Nanobody variants against a phospholipid transporter-binding protein

Target, the phospholipid transport system transporter-binding protein from Gammaproteobacteria (possibly one domain of it): MSSLELVGGVMRLAGELDHATVGSLRQQAARLLRAESARDVIVDCSGVTRSNSAGLALLLAILRDGAVLDKTISISHLPAEMQQMARVCELAAILQPAS
Binder, the starting nanobody: QVQLVESGGGSVQAGGSLRLSCAASGNVSSIETVGWFRQAPGKEREGVAALLINLGITYYADSVKGRFTVSLDNAKNTVYLQMNSLKPEDTALYYCAASNLINFKGALRPSKYDYWGQGTQVTVSA

Modelled complex:
Amino acid sequence: MSSLELVGGVMRLAGELDHATVGSLRQQAARLLRAESARDVIVDCSGVTRSNSAGLALLLAILRDGAVLDKTISISHLPAEMQQMARVCELAAILQPAS
Amino acid sequence: QVQLVESGGGSVQAGGSLRLSCAASGNVSSIETVGWFRQAPGKEREGVAALLINLGITYYADSVKGRFTVSLDNAKNTVYLQMNSLKPEDTALYYCAASNLINFKGALRPSKYDYWGQGTQVTVSA
């Protein structure tokens, strides 16, 4: 089970993030960001129970969509496995959109 | 709560170097982003450098790129700002700040930080 909502500039991501769930979550996130009036959005990952490389790809897509919309995205409670994957894959340049 | 204490400020001649330290205490495990800011008299506080502690990503203001380097000593819970090739324009009160958020695009914006030190003065004479 997975879920995504955006209320008051806080995008709450919850549940398992894997190949089966990320496709619909990505479409939901893009729709919610376009509708959000706040320029500063926090992606709160505290509800994520399990994740893999598909979950990291989702977060990167959210960061990219935010940059296109001229929004500032911050992350709270990034799961440890995603942090480790980002470091191992040298994704620093990918996590720094268009700056 | 997080407490931040800056040190290492002082007076140097143009072309000189200084290393600032920001020692953190309290609930330091929750910190994700540390930033260095500065404020010259009559000017607004501006972002100088930032570090995403766990991701290892750094940001620098254009005015200090190539001259300033931010680094972390996890064992001492201390973030450093190495300032080389200092100019009179670098004269300011330097602040350390911390956030529980991973700040990307906004890492040099003061509004993204919740914890602040008292500041340490840096004076660069011509």
């Amino acid at each position: 089970m997975s879920s995504l909502e955006l209320v008051g500039g806080v995008m709450r991501l919850a549940g398992e993030l894997d190949h089966a769930t990320v496709g619909s979550l990505r479409q939901q996130a893009a729709r919610l960001l376009r509708a959000e009036s706040a320029r500063d959005v926090i992606v709160d990952c505290s509800g994520v129970t399990r994740s893999n490389s598909a979950g990291l790809a989702l977060l990167l897509a959210i960061l990219r969509d935010g940059a296109v919309l001229d929004k500032t995205i911050s992350i709270s409670h990034l799961p440890a496995e995603m942090q480790q994957m980002a470091r191992v894959c040298e994704l620093a340049a990918i996590l720094q959109p268009a700056s | 709560q997080v407490q931040l204490v800056e040190s290492g400020g002082g007076s140097v001649q143009a072309g000189g170097s200084l290393r600032l330290s920001c020692a953190a205490s309290g609930n330091v495990s929750s910190i994700e982003t540390v930033g260095w800011f500065r404020q010259a008299p009559g000017k607004e506080r501006e972002g100088v450098a930032a570090l995403l502690i766990n991701l290892g990503i750094t940001y620098y203001a254009d005015s200090v790129k190539g001259r300033f380097t931010v680094s972390l000593d996890n064992a001492k819970n201390t973030v450093y700002l190495q300032m080389n090739s200092l100019k009179p324009e670098d004269t300011a009160l330097y602040y350390c700040a911390a956030s529980n958020l991973i700040n990307f695009k906004g890492a040099l914006r003061p509004s993204k930080y919740d914890y602040w030190g008292q500041g340490t003065q840096v004076t660069v004479s011509a």

Numbering runs sequentially along each chain as shown, so the nanobody numbers do not follow an antibody scheme. Every structure and every binding outcome described here comes from a model's prediction, and none of it is an experimental finding.

The starting nanobody meets the target through two loops, CDR2 and CDR3. CDR2 lies over the target's Q83 and R87 and reaches toward L78, A92, L95 and Q96. N54 makes a hydrogen bond to R87 through its own backbone, while L55, I57 and Y59 pack nearby. CDR3 runs along the target strand that holds T72 to S76. There the binder's L101 sits on I42, S74 and S76, I102 pairs backbone to backbone with I75, N103 hydrogen-bonds to S74, and F104 packs among L63, I75 and L95. Two acidic target residues draw the basic side chains of CDR3: D70 pairs with K105, and D40 with R109 and K112. Each variant below is built on the running best, and its swaps are kept only if it is predicted to bind more tightly.

1. The first variant is N54W, in CDR2. It is predicted to bind far more weakly than the starting design, which remains the running best. N54 uses its backbone to hydrogen-bond to the target's R87, and any residue has a backbone, so losing the asparagine side chain need not cost that bond. The likelier problem is the bulk of tryptophan at a close contact. The model finds no reliable placement for this variant, so no new contacts can be read.

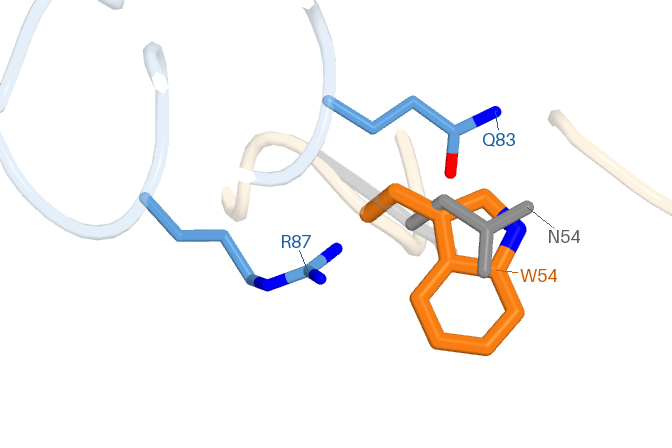
Close-up of N54W with the old side chain in gray, the new one in orange and the target's Q83 and R87 in blue. Each close-up shows one of several predicted models, with close polar atoms joined by dashes; the text follows the consensus of the predictions, so the two can differ.

2. Next come G106S + R109K, both in CDR3. The pair is predicted to bind far more weakly, and the running best is unchanged. G106 only grazes the target's T72, whereas R109 forms a salt bridge with D40 and a hydrogen bond to T72. Lysine keeps the positive charge but has fewer groups to hydrogen-bond with, which may matter where arginine serves two partners. The swaps are made together, so neither can be blamed alone, and the binding pose is unresolved.

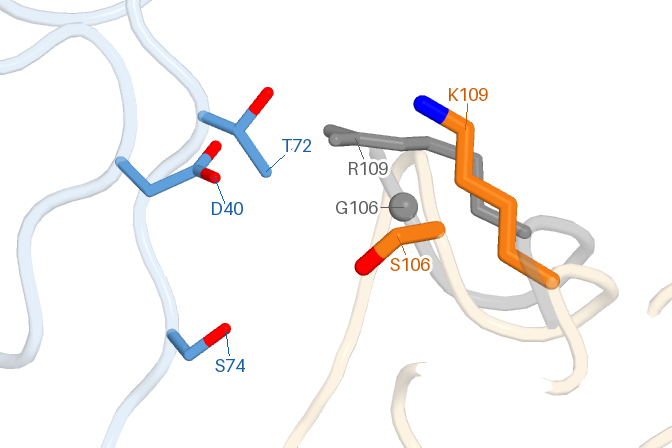
Close-up of G106S and R109K with the target's D40, T72 and S74.

3. F104Y adds a single hydroxyl to a CDR3 phenylalanine. This variant is predicted to bind far more weakly and is set aside. F104 packs among the target's L63, I75 and L95, all greasy side chains. A plausible reading is that the polar hydroxyl is poorly suited to such surroundings. The model does not settle on a pose that would show where the tyrosine goes.

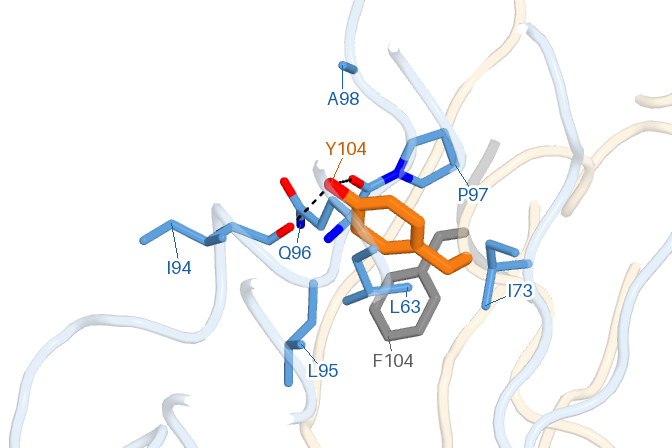
Close-up of F104Y with the target's L63, I73, I94, L95, Q96, P97 and A98.

4. G56E + K112L changes one residue in each loop. The variant is predicted to bind more tightly, and both swaps carry forward into a new running best. G56 had no lasting contact, and E56 now sits at the edge of the target's R87, where opposite charges should be welcome. K112 gives up its salt bridge with D40, and L112 merely brushes S74. Elsewhere N103 gains packing on S74 and a side-chain hydrogen bond to the backbone of I73, but K105 loses its salt bridge with D70, and I57 and I102 lose some packing. These mixed contacts do not fully explain the gain, and the two swaps cannot be told apart.

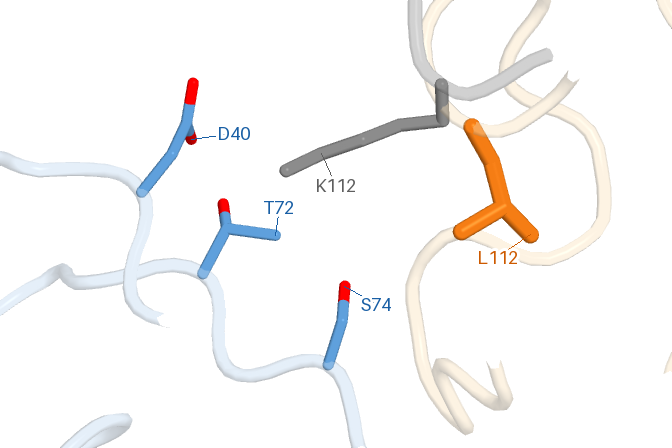
Close-up of K112L with the target's D40, T72 and S74.

5. N103Y puts a large aromatic side chain in the middle of CDR3. It is predicted to bind far more weakly, so N103 stays. In the running best, N103 hydrogen-bonds to S74 and to the backbone of I73, and also packs on S74. Tyrosine can still form hydrogen bonds, so its size is the more likely obstacle. No dependable pose emerges to test that idea.

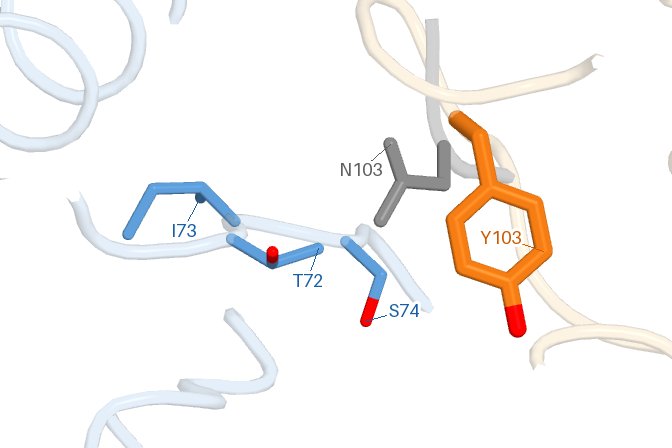
Close-up of N103Y with the target's T72, I73 and S74.

6. N103L tries a greasy side chain at the same position. Again the variant is predicted to bind far more weakly, and the running best holds. Here the model does offer contacts: L103 only skims the target's I73 and S74, and the hydrogen bonds of N103 are gone. Leucine's side chain cannot form them, which probably accounts for much of the loss. R109 gains a salt bridge with D40 in this pose, but that does not rescue the prediction.

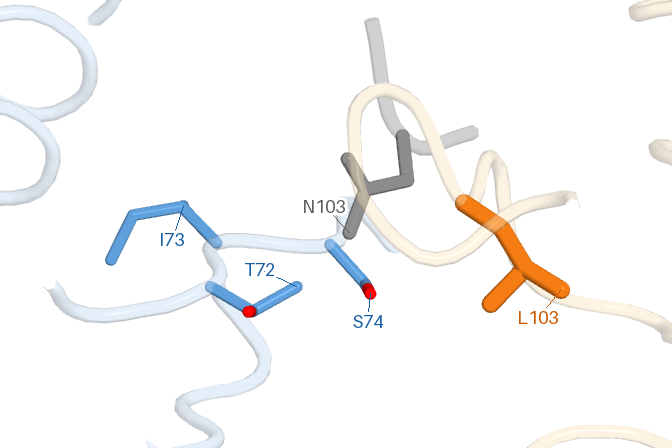
Close-up of N103L with the target's T72, I73 and S74.

7. I57T + N103L repeats the leucine and adds a smaller, more polar residue in CDR2. The pair is predicted to bind far more weakly and is not kept. I57 packs on the target's A92, and threonine would offer less greasy surface there. Since N103L fares just as badly by itself in the previous variant, though, this result says little about I57T. The pose is again uncertain.

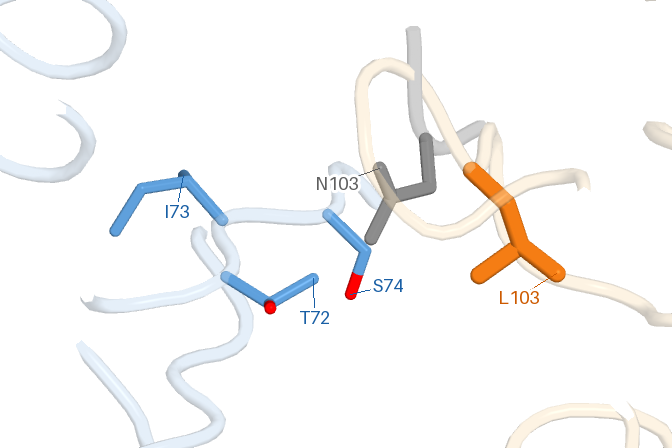
Close-up of N103L, from the variant that also carries I57T, with the target's T72, I73 and S74.

8. N100L swaps a polar residue for a greasy one near the start of CDR3. It is predicted to bind far more weakly, and N100 is retained. The size of the drop is surprising, because N100 makes only glancing contact with the target's I75 and S76. Those contacts do not explain the result, and without a trustworthy pose the cause stays open.

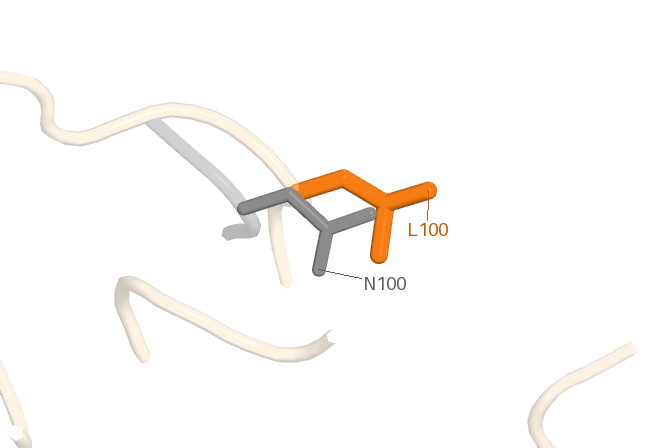
Close-up of N100L, where no target residue is close enough to be drawn.

9. F104S returns to the phenylalanine among L63, I75 and L95, this time with a small polar side chain. The variant is predicted to bind far more weakly, leaving the running best in place. Serine is too small and too polar to replace the greasy contact that the ring makes. The model cannot place this variant with confidence either.

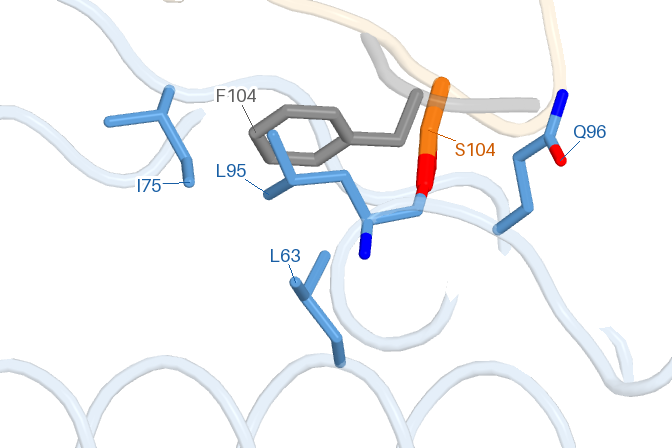
Close-up of F104S with the target's L63, I75, L95 and Q96.

10. L108F exchanges one greasy CDR3 side chain for a larger, aromatic one. It is predicted to bind more tightly and becomes the running best. L108 had no stable contact, whereas F108 packs on the target's P97, and aromatic rings often sit well against proline. Y59 also gains, packing on A92 and L95 and hydrogen-bonding to the backbone of L95. In exchange, L55 no longer packs on L78, and N103 loses its bond to the backbone of I73 and its packing on S74.

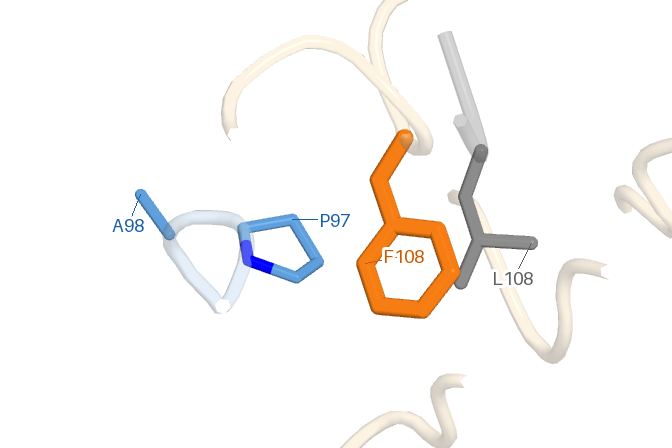
Close-up of L108F with the target's P97 and A98.

11. F104Y is tried once more, now with F108 in place. The variant is still predicted to bind far more weakly, and F104 stays. The phenylalanine keeps its place among the target's L63, I75 and L95, so the earlier inference still applies: a hydroxyl does not suit a greasy setting. As before, no pose is reliable enough to show the tyrosine's own contacts.

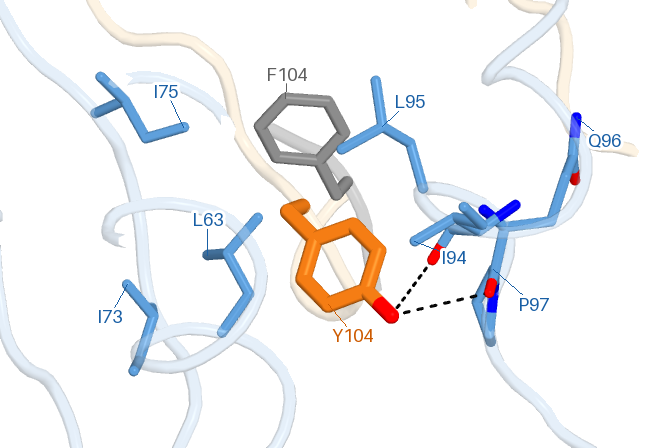
Close-up of F104Y with the target's L63, I73, I75, I94, L95, Q96 and P97.

12. F108A cuts the new phenylalanine back to a methyl group. This variant is predicted to bind more weakly, though the drop is less severe than most so far, and F108 is kept. A108 makes no lasting contact with the target, so the packing on P97 disappears, and the neighboring A107 leaves P97 too. Y59 loses its packing on A92, and R109 its hydrogen bond to T72. Alanine is probably too small to fill the place of the ring.

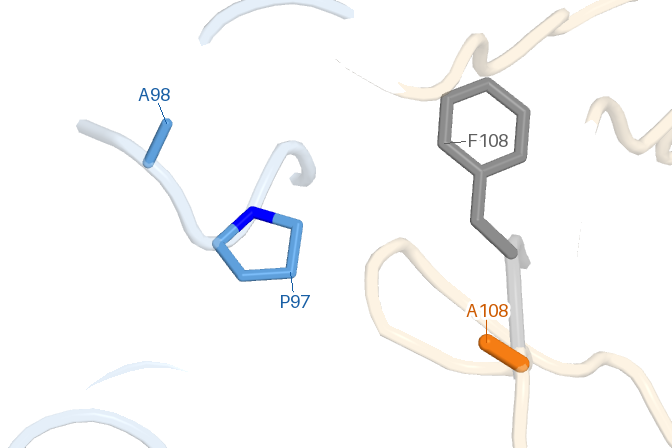
Close-up of F108A with the target's P97 and A98.

13. L101F enlarges a greasy side chain early in CDR3. It is predicted to bind far more weakly, and the running best does not change. L101 packs on the target's I42, S74 and S76. Phenylalanine is greasy as well, so lost hydrophobic character is an unlikely cause, and the larger ring may simply not fit. No confident placement is available to confirm it.

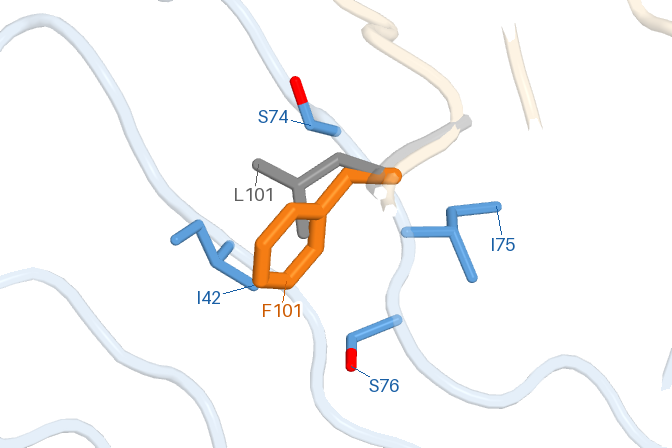
Close-up of L101F, with the variant laid onto the earlier design's pose, and the target's I42, S74, I75 and S76.

14. L55N + R109K touches both loops. The pair is predicted to bind far more weakly and is dropped. L55 packs on the target's Q83, and asparagine is shorter and more polar. R109 holds D40 through a salt bridge and T72 through a hydrogen bond, a double role that lysine may fill less well. Either swap could be responsible, since R109K has been seen only alongside a second change and the pose is unclear.

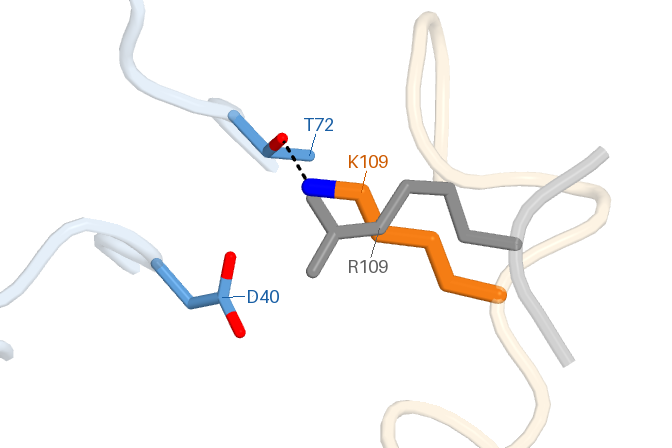
Close-up of R109K, from the variant that also carries L55N, with the target's D40 and T72.

15. E56G + F108L puts back the starting residues at two positions. The variant is predicted to bind more weakly, so E56 and F108 both remain. G56 loses the packing of E56 on the target's R87, L108 loses that of F108 on P97, and Y59 lets go of A92 and L95. The nanobody also shifts on the target, which blurs any residue-by-residue account. Losing the ring on P97 fits the earlier results at 108, but the share owed to E56 is not isolated.

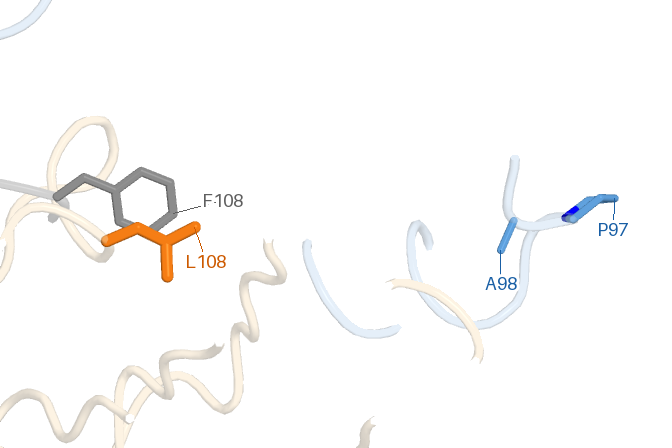
Close-up of F108L, from the variant that also carries E56G, with the target's P97 and A98.

16. I57R places a long, charged side chain in CDR2. It is predicted to bind far more tightly and becomes the running best. I57 packed on the target's A92. R57 instead hydrogen-bonds through its side chain to the backbone of A86 and C89, and packs on L91. Isoleucine's side chain cannot form such bonds, which likely explains part of the gain. F104 also reaches L91, and K105 forms a salt bridge with D70 and a backbone pairing with L95, while Y59 gives up its contacts with A92 and L95.

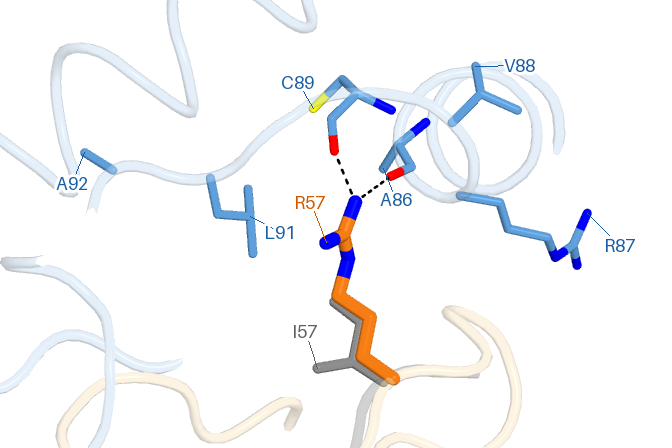
Close-up of I57R with the target's A86, R87, V88, C89, L91 and A92.

17. L55E + E56L in effect trades the two neighboring CDR2 residues. The variant is predicted to bind far more weakly, and the running best stands. L55 packs on the target's Q83, while E56 packs on R87 and forms a salt bridge with it. Leucine at 56 cannot supply the negative charge that R87 pairs with, a probable part of the loss. The swaps are not separated, and the pose is unresolved.

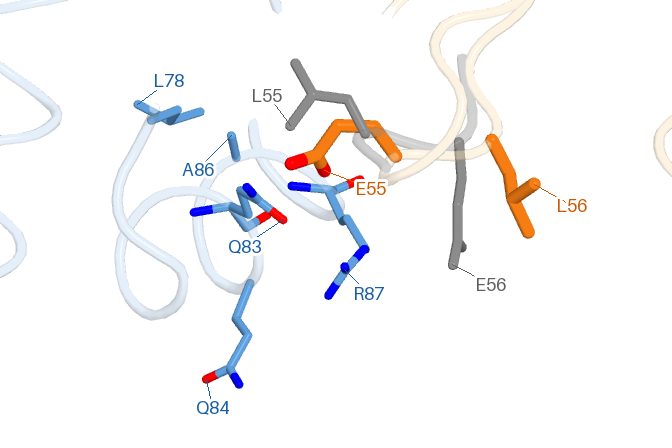
Close-up of L55E and E56L, with the variant laid onto the earlier design's pose, and the target's L78, Q83, Q84, A86 and R87.

The overall best is therefore the variant from paragraph 16, which carries G56E, I57R, L108F and K112L. It is predicted to bind far more tightly than the starting design, and its modelled interface is confident, though whether it binds in reality is unknown.

Final design: QVQLVESGGGSVQAGGSLRLSCAASGNVSSIETVGWFRQAPGKEREGVAALLINLERTYYADSVKGRFTVSLDNAKNTVYLQMNSLKPEDTALYYCAASNLINFKGAFRPSLYDYWGQGTQVTVSA

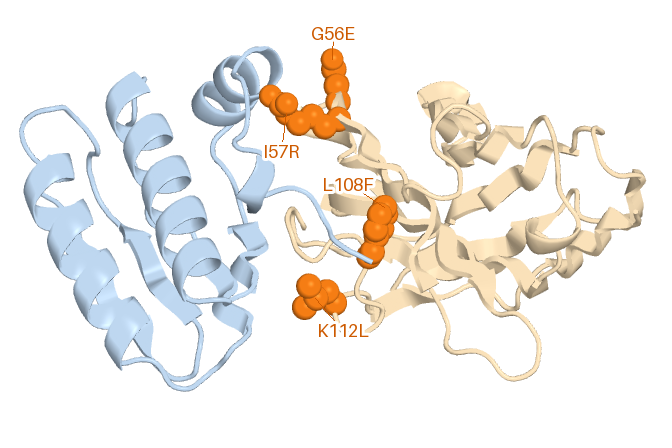
The whole final complex, with the target in pale blue, the binder in pale orange and the side chains that differ from the start as orange spheres.

What this target wants from a binder, as far as the predictions go, is a greasy core in CDR3 ringed by well-placed polar and charged groups. At 104 they favor phenylalanine among L63, I75 and L91; a hydroxyl or a small polar residue is best avoided. Leucine suits 101, beside I42, S74 and S76, and phenylalanine there appears too large. Position 103 favors asparagine, small and able to hydrogen-bond near S74, over either leucine or tyrosine. At 108 an aromatic ring against P97 is favored over both leucine and alanine.

In CDR2, the clearest preference is arginine at 57, where it reaches the backbone of A86 and C89. A bulky tryptophan at 54 is disfavored. Glutamate at 56 makes good sense opposite the basic R87, and leucine at 55 sits well on Q83, but the changes tested at both positions always came with others, so these lessons are less certain.

The acidic residues D40 and D70 call for basic partners. R109 meets D40 and K105 meets D70 in the final model, and keeping both is reasonable. Still, lysine at 109 was tried only in combination, and K105 was never changed. Leucine at 112 is carried in the final design without its own effect being known. N100 is best left alone, even though its contacts do not reveal why.